# A helical minibinder against ribosomal protein uS17

The target, bacterial small ribosomal subunit protein uS17: MSSAANPARGSRKSEIGVVTSDKTAKTRRVEIDRLVSHPKYGKFQRRRTVAIAHDEEQISHAGDLVEIVETRPISKTKHWRVVRVIRSSASASDQADS

The starting binder, of 69 residues: QNYYEREFLRLFKKYVAEYFKKNGIPVDYERLEKMSSNRLLYFLLYEAGMPEEIVDELIDMAYEELKAQ

The site lay mainly on the target's strands, where hydrophobic Ile16, Val18, Leu35, Phe44 and Leu65 mingled with charged Asp33, Arg34, Arg46 and Arg48. Binder helices 1, 3 and 4 faced this surface. All structures and changes in binding described here were computed, and none was measured in the laboratory.

Each step made substitutions in the reference, the best binder so far, and was judged against it.

## Helices 1 and 4

Step 1 put lysine in place of Ile59. The predicted effect on affinity was strongly detrimental, and the reference stood. Ile59 had rested against the target's Leu35, Phe44 and Arg46, whereas the variant could not be placed reliably. Lysine probably brought an unwelcome positive charge into a largely nonpolar contact beside an arginine.

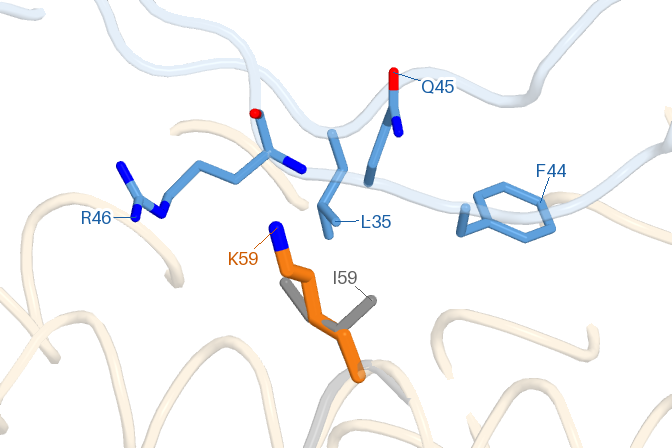
Lysine (new, orange) in place of Ile59 (old, gray), overlaid on the reference pose near target Leu35, Phe44 and Arg46 (blue). In every panel, a dashed line is a polar contact in that particular model; only those that persist from model to model count as bonds in the text.

Step 2 placed threonine at Phe8, glutamine at Glu52 and asparagine at Asp60. The modelled hold on the target was looser, and the variant was set aside. Phe8 had covered target Leu35 and Phe44, Glu52 had formed salt bridges with target Arg46 and Arg48, and Asp60 had only grazed the site. No dependable pose emerged, and the loss of nonpolar surface could not be separated from the loss of charge.

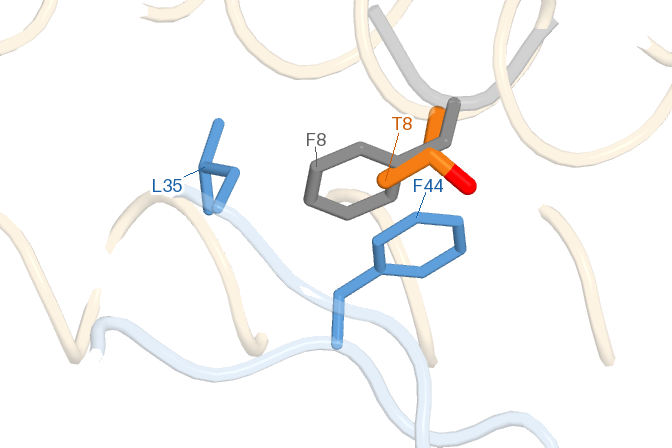
Threonine in place of Phe8, overlaid on the reference pose near target Leu35 and Phe44.

The step 3 variant, with valine in place of Glu5 and tyrosine in place of Glu52, showed no predicted gain or loss and was not retained. Valine still touched target Phe44. Tyrosine lay against target Arg46 and hydrogen-bonded to Arg48, perhaps compensating for the lost salt bridges.

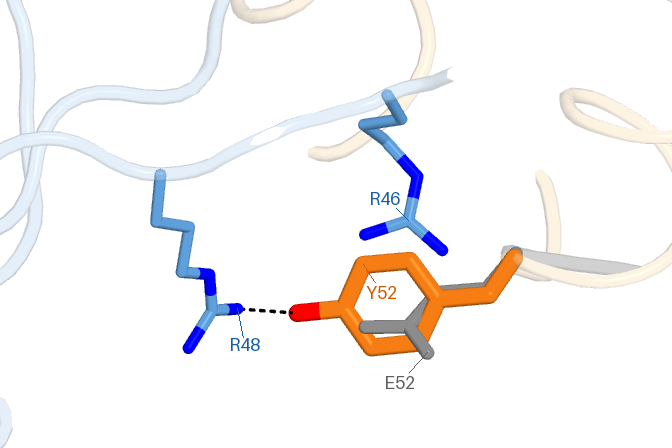
Tyrosine in place of Glu52 beside target Arg46 and Arg48, with the old binder overlaid on the new pose.

## Helix 3 and the target's strands

Step 4 put phenylalanine in place of Tyr42. No effect on affinity was expected, and tyrosine stayed. Both rings met target Ile16 and Leu65, suggesting that the hydroxyl contributed little.

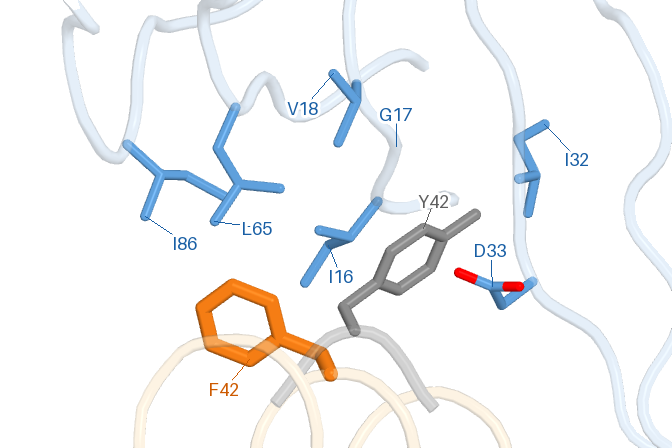
Phenylalanine in place of Tyr42, near target Ile16, Val18 and Leu65.

Step 5 put aspartate in place of Ser37. The predicted hold was much tighter, and this variant became the reference. Serine had simply touched target Leu35. Aspartate kept that contact, hydrogen-bonded to the Leu35 backbone and formed a salt bridge with target Arg34. A short carboxylate apparently suited this meeting of exposed backbone and positive charge, outweighing contacts lost elsewhere, including the salt bridge from binder Glu52 to target Arg48.

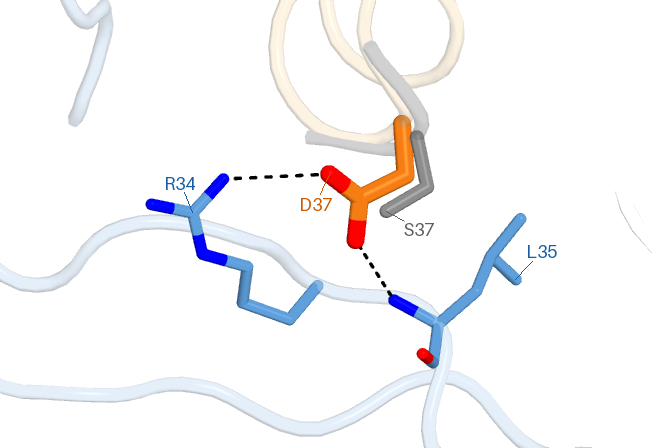
Aspartate in place of Ser37 beside target Arg34 and Leu35, with the old binder overlaid on the new pose.

The step 6 variant, with alanine in place of Phe8 and methionine in place of Tyr42, was predicted to bind better and became the reference. Alanine touched target Phe44 but no longer reached Leu35. Methionine kept tyrosine's contacts with target Ile16 and Leu65, gave up Ile86, and added Gly17, Val18, Ile32 and Asp33. Its flexible chain may have followed the strands more closely than a rigid ring, although neither substitution was tested alone.

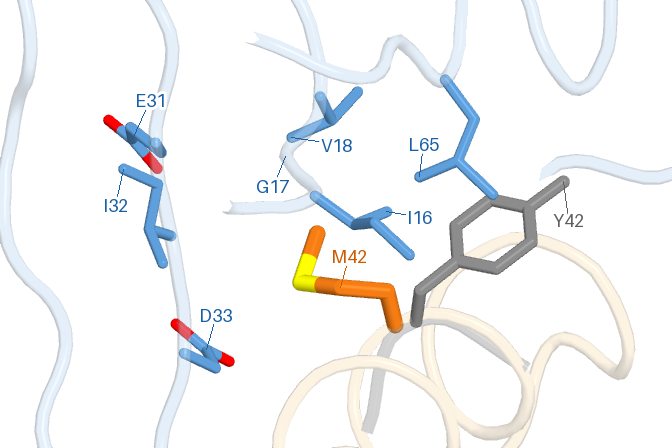
Methionine in place of Tyr42 near target Ile16, Val18, Asp33 and Leu65, with the old binder overlaid on the new pose.

## The surface around target Asp33 and Leu35

Step 7 put tyrosine in place of Met42 and aspartate in place of Ile59. The computed effect on affinity was severely detrimental, so both were discarded. No reliable pose was found. Since earlier references had accommodated Tyr42, the likelier cause was a charged group where Ile59 had met target Leu35 and Phe44.

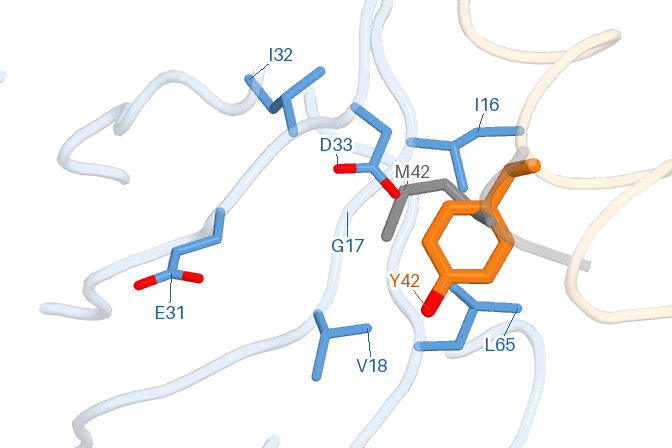
Tyrosine in place of Met42, near target Ile16, Val18, Asp33 and Leu65.

Step 8 put arginine in place of Leu45 and tryptophan in place of Ile59. The modelled hold was far looser, and the reference was unchanged. Leu45 had lain against target Asp33, but the variant's contacts were too uncertain to read. Tryptophan may have been too bulky for isoleucine's space, or arginine may have been repelled by target Arg46.

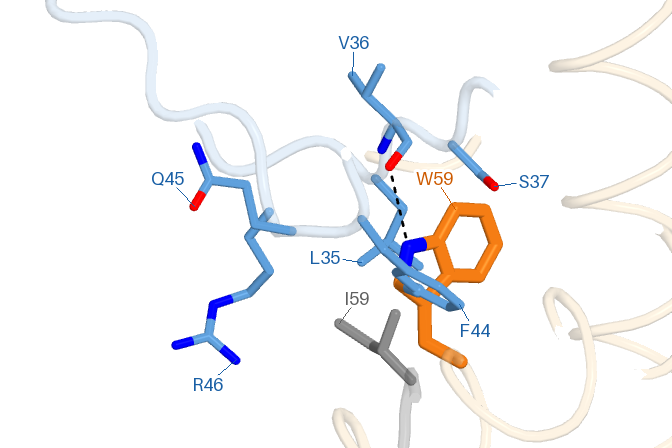
Tryptophan in place of Ile59, near target Leu35, Phe44 and Arg46.

The step 9 variant carried arginine in place of Tyr4, methionine in place of Ala8 and isoleucine in place of Leu41. It was predicted to bind better and became the reference. Tyr4 had by then only brushed target Phe44, whereas arginine lay against it and hydrogen-bonded to the target's Gly42 backbone. Methionine restored contact with target Leu35. Isoleucine kept leucine's target neighbours, Asp33, Arg34, Leu35 and Arg46. The new contacts pointed to helix 1, but no single substitution could be credited.

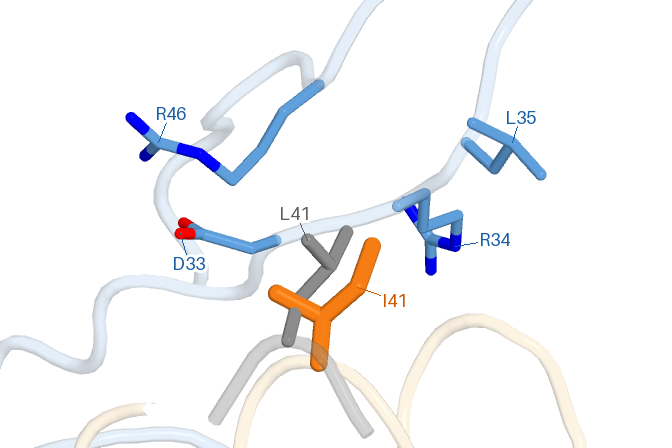
Isoleucine in place of Leu41, among target Asp33, Arg34, Leu35 and Arg46.

Step 10 put glutamate in place of Tyr3 and alanine in place of Arg39. No effect on affinity was expected, and neither was kept. Position 3 made no lasting contact with the target. Alanine lost most of arginine's contact with target Ile16 but also removed a positive charge near target Arg84, and these effects may have cancelled.

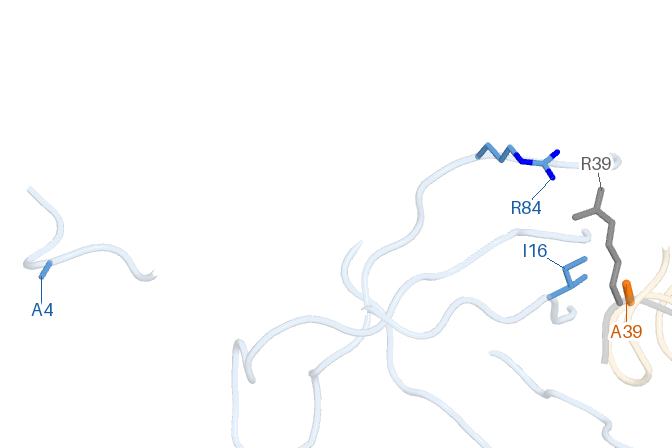
Alanine in place of Arg39, near target Ile16 and Arg84.

Step 11 put glutamine in place of Ile41, isoleucine in place of Met42 and arginine in place of Leu45. The predicted hold was much looser, and all were dropped. Glutamine lost contact with target Arg34 and Leu35, while the shorter isoleucine no longer reached target Val18 or Asp33. Arginine gained a salt bridge with Asp33 but sat near the like charge of target Arg46. The new ion pair evidently did not offset the combined costs.

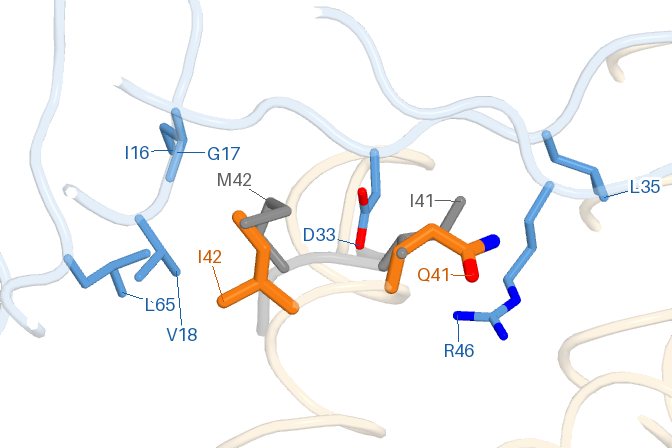
Isoleucine in place of Met42 and glutamine in place of Ile41, near target Ile16, Val18, Asp33, Leu35 and Arg46.

The step 12 variant had glutamine in place of Ile41, methionine in place of Val55 and tryptophan in place of Tyr63. It was predicted to bind far worse and was dropped. Glutamine again lost target Leu35, while positions 55 and 63 kept their partners. Elsewhere, binder Arg4 lost its backbone hydrogen bond and Met8 its contact with Leu35. Shared with step 11, polar Gln41 was the leading suspect, though it was never isolated.

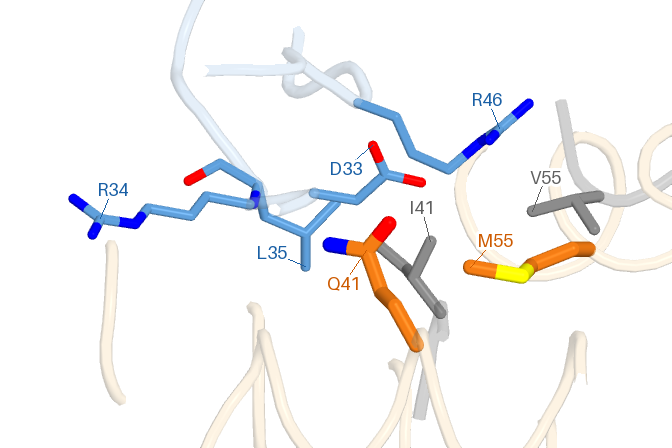
Glutamine in place of Ile41 and methionine in place of Val55, near target Asp33, Arg34, Leu35 and Arg46.

## Positions across the binder's helices

Step 13 put glutamate in place of Lys21. No effect on affinity was expected, and lysine remained. Neither side chain engaged the target, which probably explained why reversing the charge mattered so little.

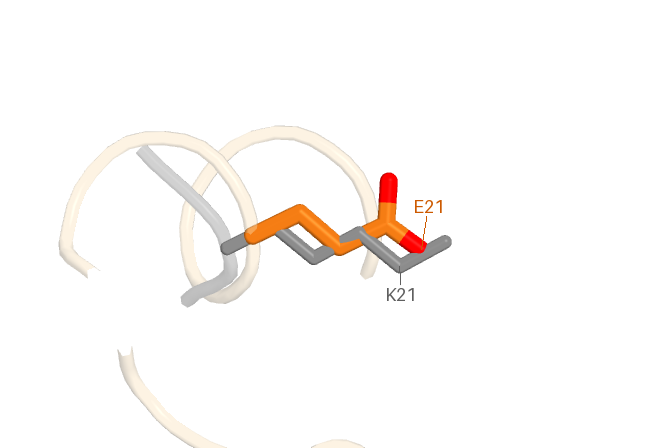
Glutamate in place of Lys21, with no target residue close enough to draw.

Step 14 put glutamate in place of Ile41 and alanine in place of Ile59. The computed hold was far looser, and both were rejected. The variant found no convincing pose. Both isoleucines had touched target Leu35 and Arg46. Glutamate presumably brought a like charge close to target Asp33, while alanine may have left a gap.

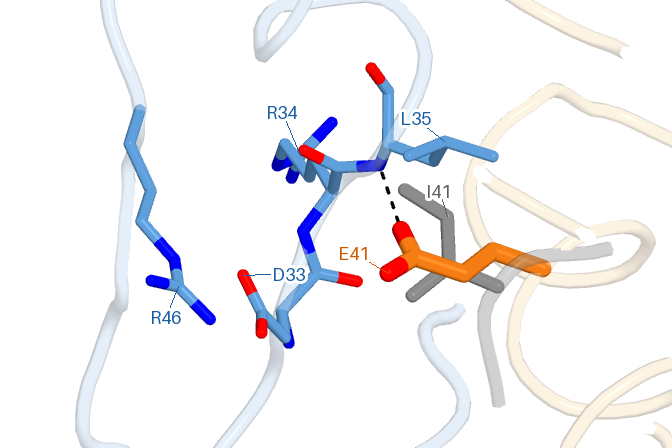
Glutamate in place of Ile41, near target Asp33, Arg34, Leu35 and Arg46.

The step 15 variant, with aspartate in place of the binder's Glu33, alanine in place of Arg39 and isoleucine in place of Ala48, showed no predicted gain or loss and was not adopted. Binder positions 33 and 48 had no persistent target partners. Ala39 again only skimmed target Ile16, echoing step 10.

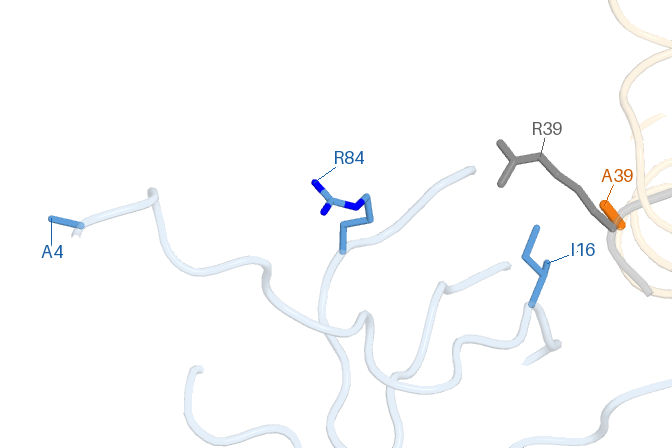
Alanine in place of Arg39, beside target Ile16 and Arg84.

Step 16 put glutamate in place of Tyr3, this time alone. No effect on affinity was expected, and the reference stood. Neither residue held a steady contact with the target.

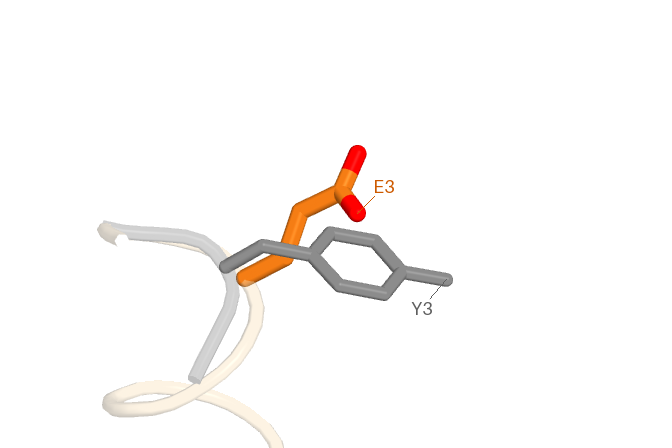
Glutamate in place of Tyr3, with no target residue within drawing range.

## The interface as a whole

The best design was the step 9 variant: QNYREREMLRLFKKYVAEYFKKNGIPVDYERLEKMSDNRLIMFLLYEAGMPEEIVDELIDMAYEELKAQ

It differed from the start by Arg4, Met8, Asp37, Ile41 and Met42. It was predicted to bind far better, with a confidently modelled interface.

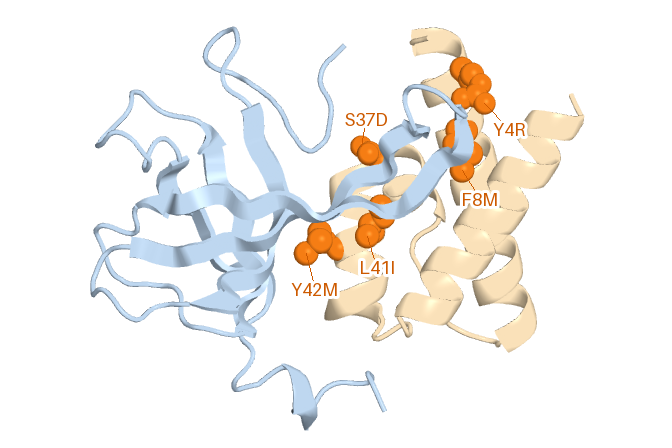
The final complex, with the target pale blue, the binder pale orange and side chains that differ from the start as orange spheres.

The predictions favored nonpolar cover for target Leu35 and Phe44, with medium-sized aliphatic side chains at binder positions 41 and 59 and methionine at 8. They also favored methionine at 42, stretching across target Ile16, Val18 and Leu65, although aromatic rings were tolerated. Both methionines arrived alongside other substitutions.

Among polar contacts, aspartate at binder position 37 gave the clearest predicted gain. Its hydrogen bond to the target's Leu35 backbone persisted in the final model, though its salt bridge with Arg34 did not. Binder Arg4 bonded to the target's Gly42 backbone, and binder Glu52 and Asp56 complemented target Arg46, with Glu52 also reaching Arg48.

The predictions disfavored lysine at binder position 59. Less certainly, because they came in combinations, they also disfavored aspartate, alanine or tryptophan there, polar or acidic residues at 41, and arginine at 45. The substitutions tried at 3, 21, 33, 39 and 48 offered no predicted benefit.